Designing a nanobody against ribosomal protein uL24

The surface that this nanobody covered was a stretch of strands and an adjoining loop, where exposed hydrophobic side chains lay among lysines, arginines and a few acidic residues. It belongs to our target, the bacterial large ribosomal subunit protein uL24.

Target sequence: MKIQKGDKVKVLLGKDRGKEGTVEKVLAKEGRVFVERVNLYKRHVRKTGDVEGGILEIPKSLDISNVALICPNCHKATRVGYKQSLRPDGLNMEGSAKVRICRKCGKEIGKA

Starting nanobody: EVQLVESGGGVVQPGGSLRLSCAASGFDIFGSLMSWVRQAPGKGPEWVSAILGHNGKTYYADSVKGRFTISRDNSKNTLYLQMNSLRPEDTALYYCAKDIDLEEVSESDISSQGTLVTVSS

Structure prediction before any mutation:
């Protein structure tokens, strides 16, 4: 769960190294992600039906280890840390959600 | 392993409607060009419709345009075909397929059992 849909990430390896994009889908069981406009492969299609013909760009997933989160607060590529959220009832070890923290700036990396 | 399981076929009268479903597993339709293909008795396979998983752009064969609507739900990894104004000529075994050539469909592009649609009075 270190990388979630909607996170901004930087690609670390491969043909798109250095590109940044928003995570569009996470494949948690496979440890892979789809990143907006990253890892696009061209496919030629010929005219048929209402297909005009030409080249389609189709995304392929990336290994999650090949991306780094860009912190929304400090805007740097960072490693993700975790902290436990506290509940009013004092139960904070089991059933409590972990909150992502930027290891560079210390601020919470969450969603609204 | 890649698996595609079609459902929703049946017998309907001309002018009727059916909705087909295709549950995909072993790959993610988000990164695929997904298609419906049909094969009528005694004929070769015919491409019907396609959708790009990531952006939802759709394509149709001339024979079905305006009557059929392809869609998908990326969260369920499922492809759909809404078939309206059905005609006897639409009678066929319907298959979903991953990343096939749209202009030259062969029997090797079919990897599932399909779902039967019969349109008769």
């Amino acid at each position: 769960m270190k990388i979630q849909k909607g996170d901004k990430v930087k690609v670390l390896l491969g043909k798109d190294r250095g590109k940044e994009g928003t995570v569009e889908k996470v494949l948690a069981k496979e440890g892979r992600v789809f990143v907006e406009r990253v890892n696009l492969y061209k496919r030629h299609v010929r005219k048929t039906g209402d297909v005009e013909g030409g080249i389609l760009e189709i995304p392929k997933s990336l290994d999650i280890s090949n991306v780094a989160l860009i912190c929304p607060n400090c805007h740097k590529a960072t490693r993700v840390g975790y902290k436990q959220s506290l509940r009013p009832d004092g139960l904070n070890m089991e059933g409590s959600a972990k909150v992502r923290i930027c290891r560079k700036c210390g601020k919470e990396i969450g969603k609204a | 392993e890649v698996q595609l399981v079609e459902s929703g076929g049946g017998v309907v009268q001309p002018g009727g409607s059916l909705r087909l479903s295709c549950a995909a597993s072993g790959f993610d339709i988000f990164g695929s060009l997904m298609s419906w293909v049909r094969q009528a008795p005694g004929k070769g396979p015919e491409w019907v419709s396609a959708i790009l998983g990531h952006n939802g752009k759709t394509y149709y064969a001339d024979s079905v345009k305006g009557r059929f609507t392809i869609s998908r739900d990326n969260s369920k990894n499922t492809l759909y075909l809404q078939m309206n104004s059905l005609r006897p000529e639409d009678t066929a075994l319907y298959y979903c397929a991953k990343d096939i050539d749209l202009e030259e469909v062969s029997e090797s592009d079919i990897s599932s059992q399909g779902t039967l649609v019969t349109v008769s009075s």

All the structures and binding outcomes here were computed, and none was measured. Residues are numbered sequentially along each chain, not by an antibody scheme. Each round made one or more swaps in the current lead, the best design up to that point.

1. We begin with I100T+L102V, in the binder's CDR3 loop. The backbone of Ile100 hydrogen-bonded to target Arg43, while Leu102 grazed target Thr48 and Val51. According to the prediction, the variant bound far worse than the starting design. No reliable pose emerged, and the effects of the two smaller side chains could not be separated.

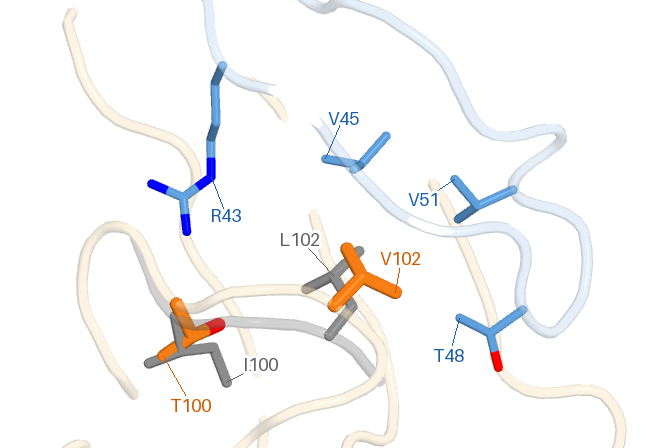
I100T+L102V near target Arg43, Val45, Thr48 and Val51, with old side chains gray, new ones orange and target residues blue. The close-ups each come from a single predicted structure, whose polar contacts are dashed; some don't hold up in repeat predictions, and the text doesn't count them.

2. Next came L52Y+I100D. Binder Leu52, in CDR2, rested against target Leu56 and Ile58, and Ile100 made its backbone bond to target Arg43. Predicted binding went down sharply. The variant could not be placed with confidence; a bulky ring on the hydrophobic patch, a new charge in CDR3, or both may have been responsible.

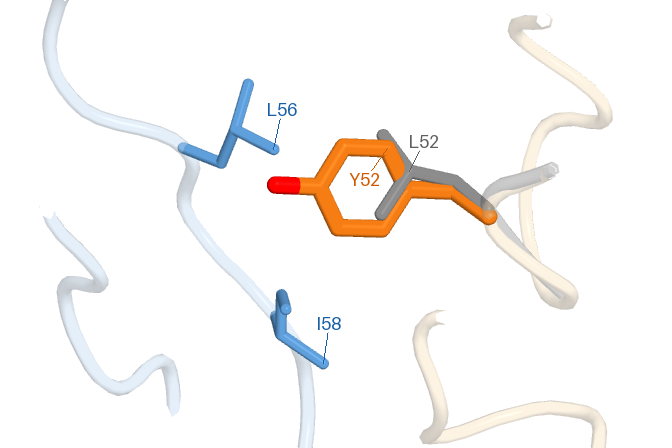
L52Y overlaid on the earlier pose, with target Leu56 and Ile58.

3. In Y59M+E103G, the outgoing Tyr59 touched target Val51, while Glu103 lay against target Arg46 and Thr48, forming a salt bridge with the arginine. Introducing the pair raised the predicted affinity, and this became the current lead. Met59 kept the Val51 contact, Gly103 only brushed Thr48, and binder Asp62 now met target Gly49. Flexible methionine may have fitted this target loop better, though this round alone could not assign the credit.

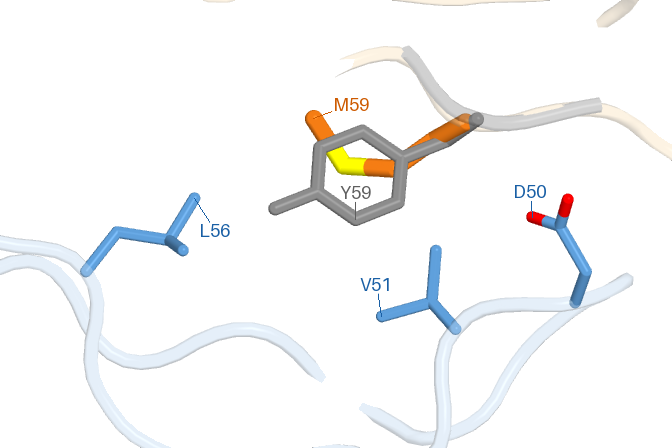
Y59M with target Asp50, Val51 and Leu56.

4. D28P replaced a CDR1 aspartate that contacted target Leu27 and formed a salt bridge with target Lys25. The modelled affinity was badly compromised, and the pose became uncertain. Proline cannot pair with lysine, and its rigid ring may also have distorted the loop.

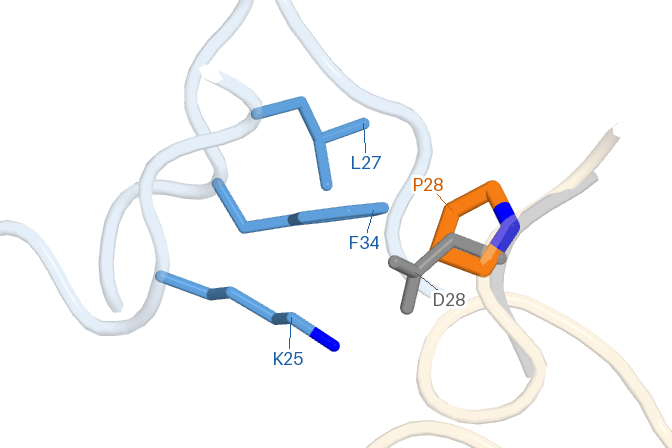
D28P overlaid on the earlier pose, with target Lys25, Leu27 and Phe34.

5. L33R changed a binder leucine that leaned on target Arg43. The variant was predicted to bind far worse than the current lead. There was no dependable pose to inspect, but putting one arginine against another probably brought repulsion.

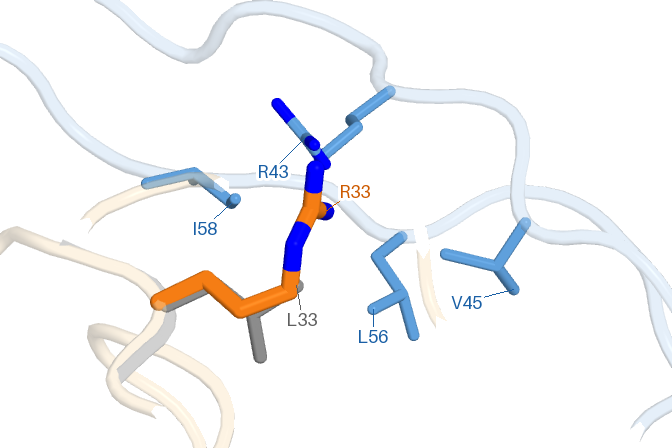
L33R overlaid on the earlier pose, with target Arg43, Val45, Leu56 and Ile58.

6. D101W exchanged a CDR3 aspartate that lay just within reach of target Arg43 and Arg46. Computed binding fell steeply. Tryptophan only skimmed target Arg43 and His44, and binder Leu33 lost its contact with Arg43. The large ring apparently disturbed existing packing while adding little of its own.

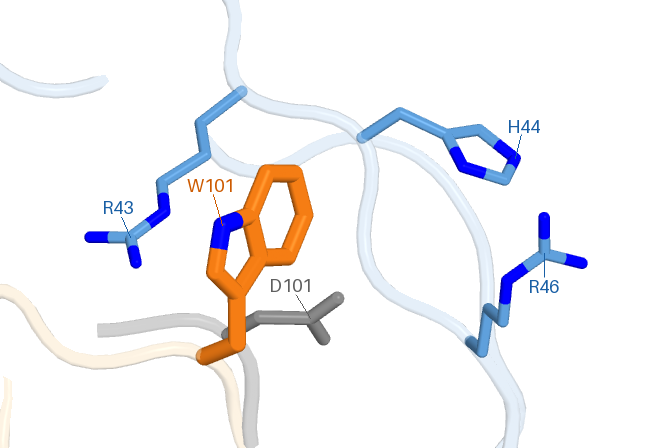
D101W with target Arg43, His44 and Arg46.

7. G31I added a side chain where the binder's glycine lightly touched target Phe34, Ile58 and Pro59. The swap greatly lowered the expected affinity and left no convincing pose. Although these neighbours were hydrophobic, there may have been no room for isoleucine, or CDR1 may have needed glycine's flexibility.

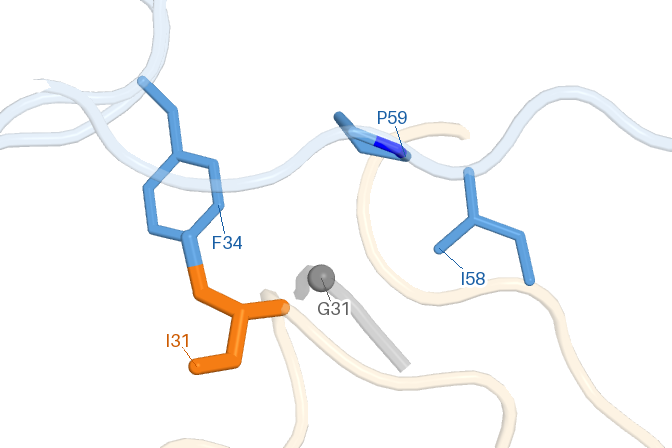
G31I with target Phe34, Ile58 and Pro59.

8. F30L replaced the binder ring that lay across target Glu24, Lys25 and Phe34. It gave a severely weakened predicted affinity, with no trustworthy placement. Leucine is hydrophobic too, so the shape and reach of phenylalanine probably mattered.

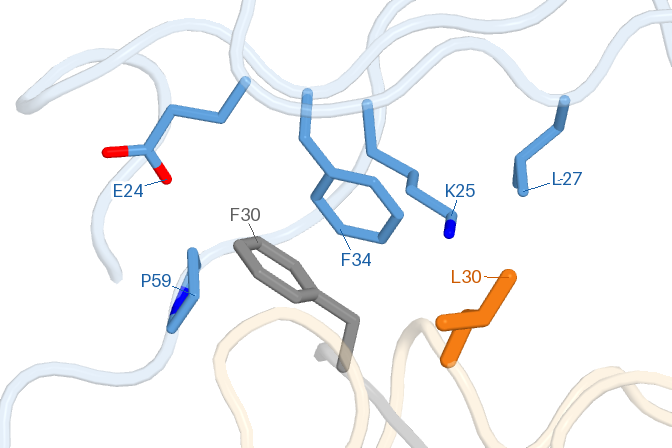
F30L with target Glu24, Lys25, Leu27, Phe34 and Pro59.

9. H54I altered the CDR2 histidine that sat against target Pro59. According to the prediction, this variant bound much more weakly than the current lead. Its contacts could not be established, but a flat ring may suit the face of a proline better than a branched chain does.

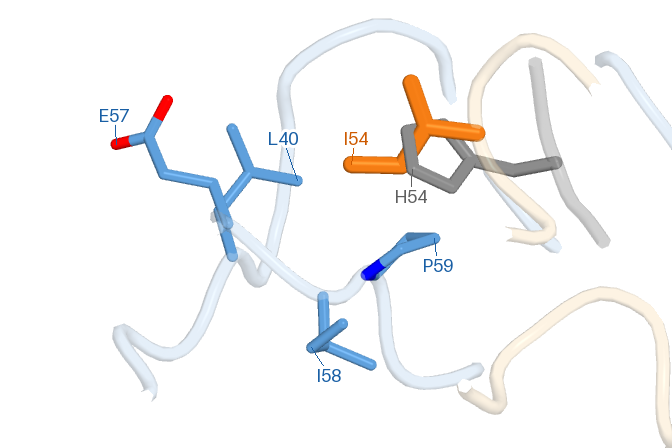
H54I with target Leu40, Glu57, Ile58 and Pro59.

10. L52A+G103H changed binder Leu52, on target Leu56 and Ile58, and binder Gly103, which scarcely reached target Thr48. Modelled binding dropped a long way. In a shifted pose, His103 contacted target Val51 and hydrogen-bonded to Thr48 and the Arg46 backbone, but Ala52 merely grazed target Leu56. Binder Phe30, Trp47 and Met59 also lost contacts, and together these losses seemingly outweighed the new bonds.

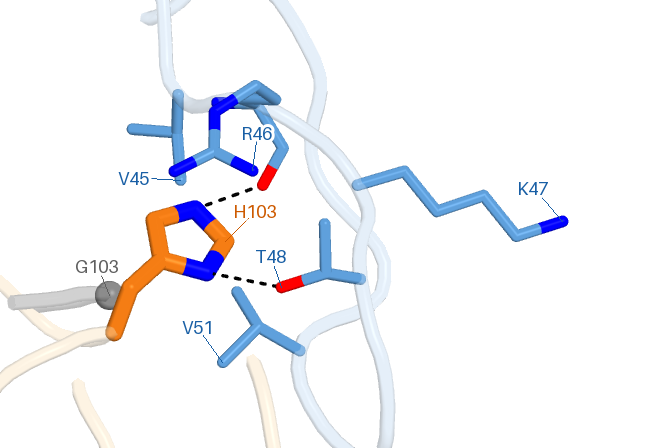
G103H with target Val45, Arg46, Lys47, Thr48 and Val51.

11. M59Y restored the original tyrosine in place of the methionine touching target Val51. This lowered the predicted affinity. Tyrosine still reached Val51, but binder Tyr60 lost its backbone-to-backbone bond with target Asp50, binder Asp62 came near that same negative charge, and binder Leu33 and Trp47 lost packing. With Gly103 in place, then, methionine was preferred, perhaps because it let its neighbours settle against the target.

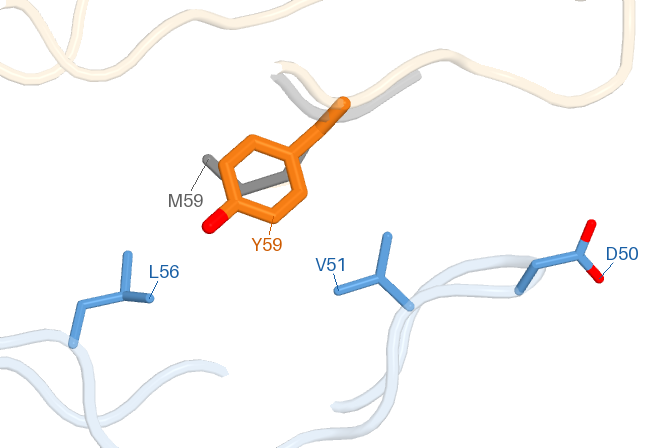
M59Y with target Asp50, Val51 and Leu56.

12. F30W+L52Y enlarged two binder residues: Phe30, on target Glu24, Lys25 and Phe34, and Leu52, on target Leu56 and Ile58. The computed affinity was heavily compromised. No clear pose was found, and crowding at either site was a plausible cause.

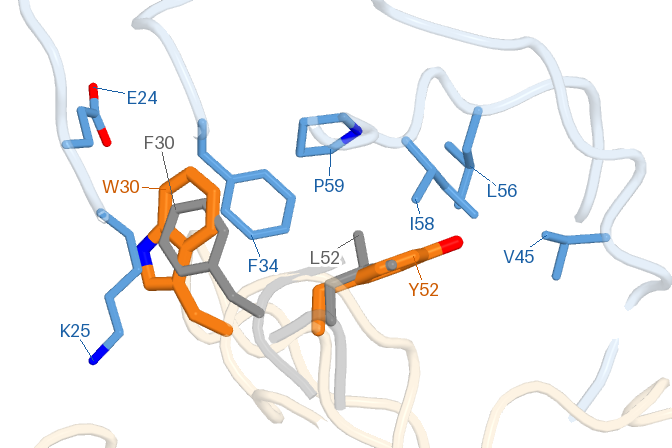
F30W+L52Y with target Glu24, Lys25, Phe34, Val45, Leu56, Ile58 and Pro59.

13. L52M changed only the leucine that spanned target Leu56 and Ile58. The variant was predicted to bind far worse than the current lead. Methionine held Leu56 but not Ile58, and binder Leu33 came away from target Arg43. A new salt bridge from binder Asp101 to target Arg46 did not compensate, suggesting that leucine's branched shape mattered for covering the patch.

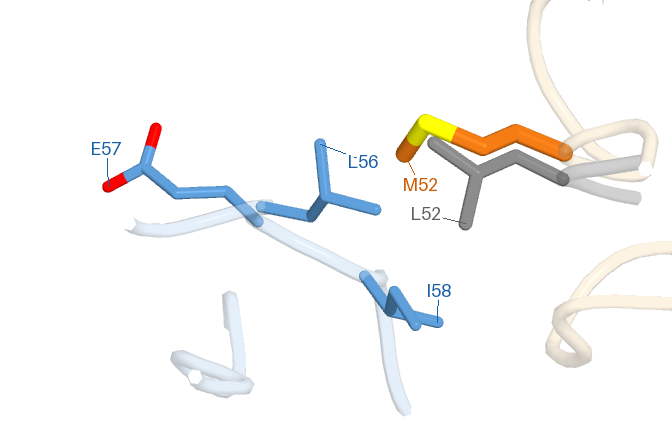
L52M with target Leu56, Glu57 and Ile58.

14. F30R put a positive charge in place of the ring on target Glu24, Lys25 and Phe34. Predicted binding went down drastically. The nanobody took a different pose, in which Arg30 made no consistent contact. As with leucine, losing the ring's fit was the likely cost.

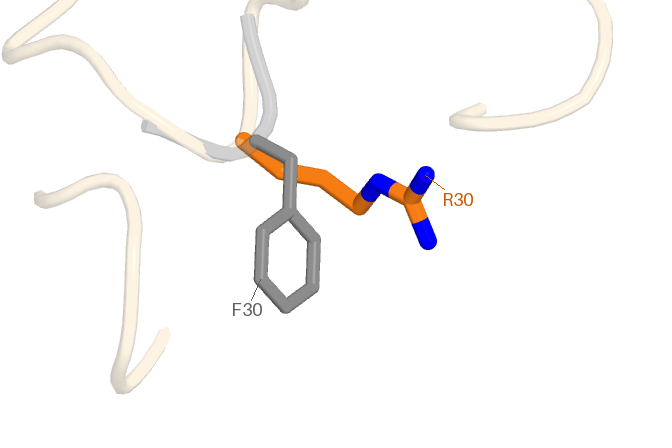
F30R with the old binder overlaid on the new pose and no target residue close enough to draw.

15. G31D+L102T altered two light contacts, binder Gly31 near target Phe34, Ile58 and Pro59, and binder Leu102 near target Thr48. Introducing them sharply reduced the modelled affinity and left the pose unresolved. Aspartate may have been unwelcome beside hydrophobic residues, but either swap could have contributed.

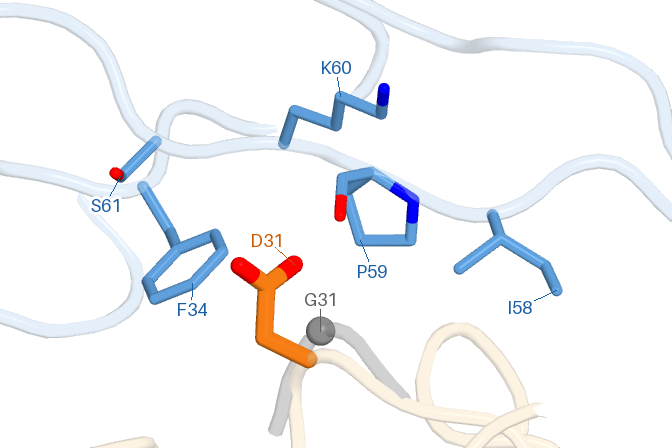
G31D overlaid on the earlier pose, with target Phe34, Ile58, Pro59, Lys60 and Ser61.

16. D99N neutralized a binder aspartate whose backbone hydrogen-bonded to target Arg43. The expected affinity was greatly diminished, with no reliable pose. That backbone bond did not explain the result, since asparagine could also make it. Perhaps the charge complemented the arginine or helped to shape CDR3.

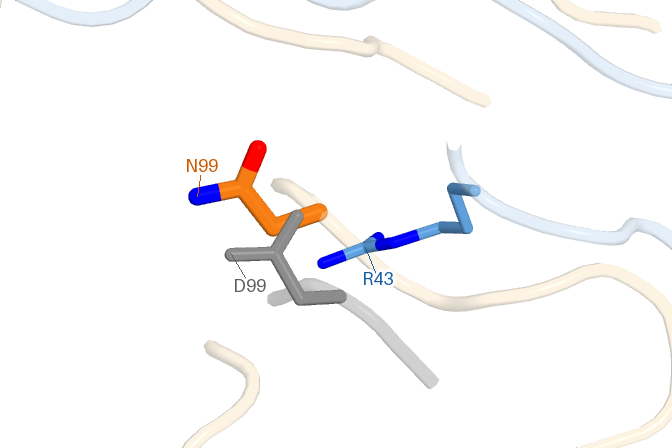
D99N with target Arg43.

17. E104Y replaced a CDR3 glutamate that had no lasting contact with the target. According to the prediction, the variant bound better than the current lead, and it was kept. Tyr104 lay against target Arg46 and hydrogen-bonded to the backbone of target Lys47. Binder Asp101 gained a salt bridge with Arg46, and binder Leu102 settled onto target Val45 and Thr48. Aromatic rings pair well with arginine, and this one may have steadied the loop.

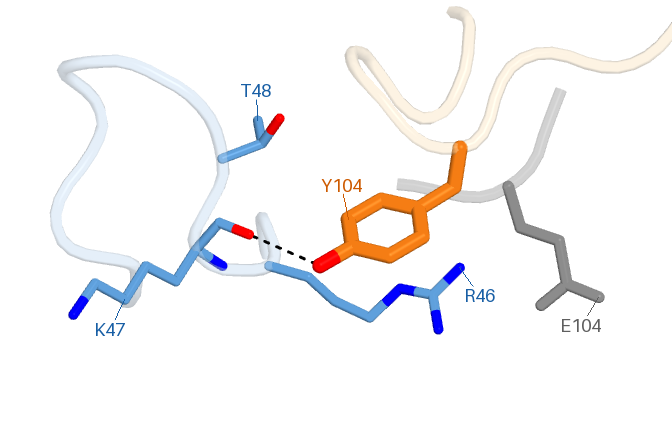
E104Y with target Arg46, Lys47 and Thr48.

The best design overall carried Y59M+E103G+E104Y. It was predicted to bind far better than the starting nanobody, with moderate confidence in the modelled interface.

Final nanobody: EVQLVESGGGVVQPGGSLRLSCAASGFDIFGSLMSWVRQAPGKGPEWVSAILGHNGKTMYADSVKGRFTISRDNSKNTLYLQMNSLRPEDTALYYCAKDIDLGYVSESDISSQGTLVTVSS

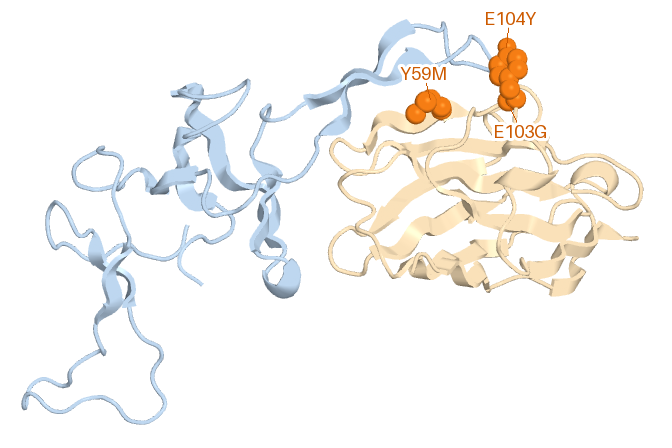
The final complex, with the target pale blue, the binder pale orange and the changes Y59M+E103G+E104Y as orange spheres.

So what did this target want from a binder? The predictions favored closely fitted packing: binder Phe30 on target Phe34 and its neighbours, Leu52 across target Leu56 and Ile58, His54 on target Pro59, Leu33 on target Arg43, and Met59 on target Val51. Around these they favored binder aspartates at 28, 99 and 101, near target Lys25, Arg43 and Arg46, and a tyrosine at 104 against Arg46. Binder Tyr60 and Lys65 held target Asp50, though neither was varied, while the original salt bridge from binder Glu103 was dispensable.

The predictions argued against adding bulk at binder positions 31 and 101, placing arginine at 30 or 33, or removing the acids at 28 and 99. They also favored keeping Ile100 and Leu102, although these were only changed in paired swaps. Even conservative changes at 30 and 52 were costly, so the predictions favored preserving those shapes and seeking new contacts from a position that had none.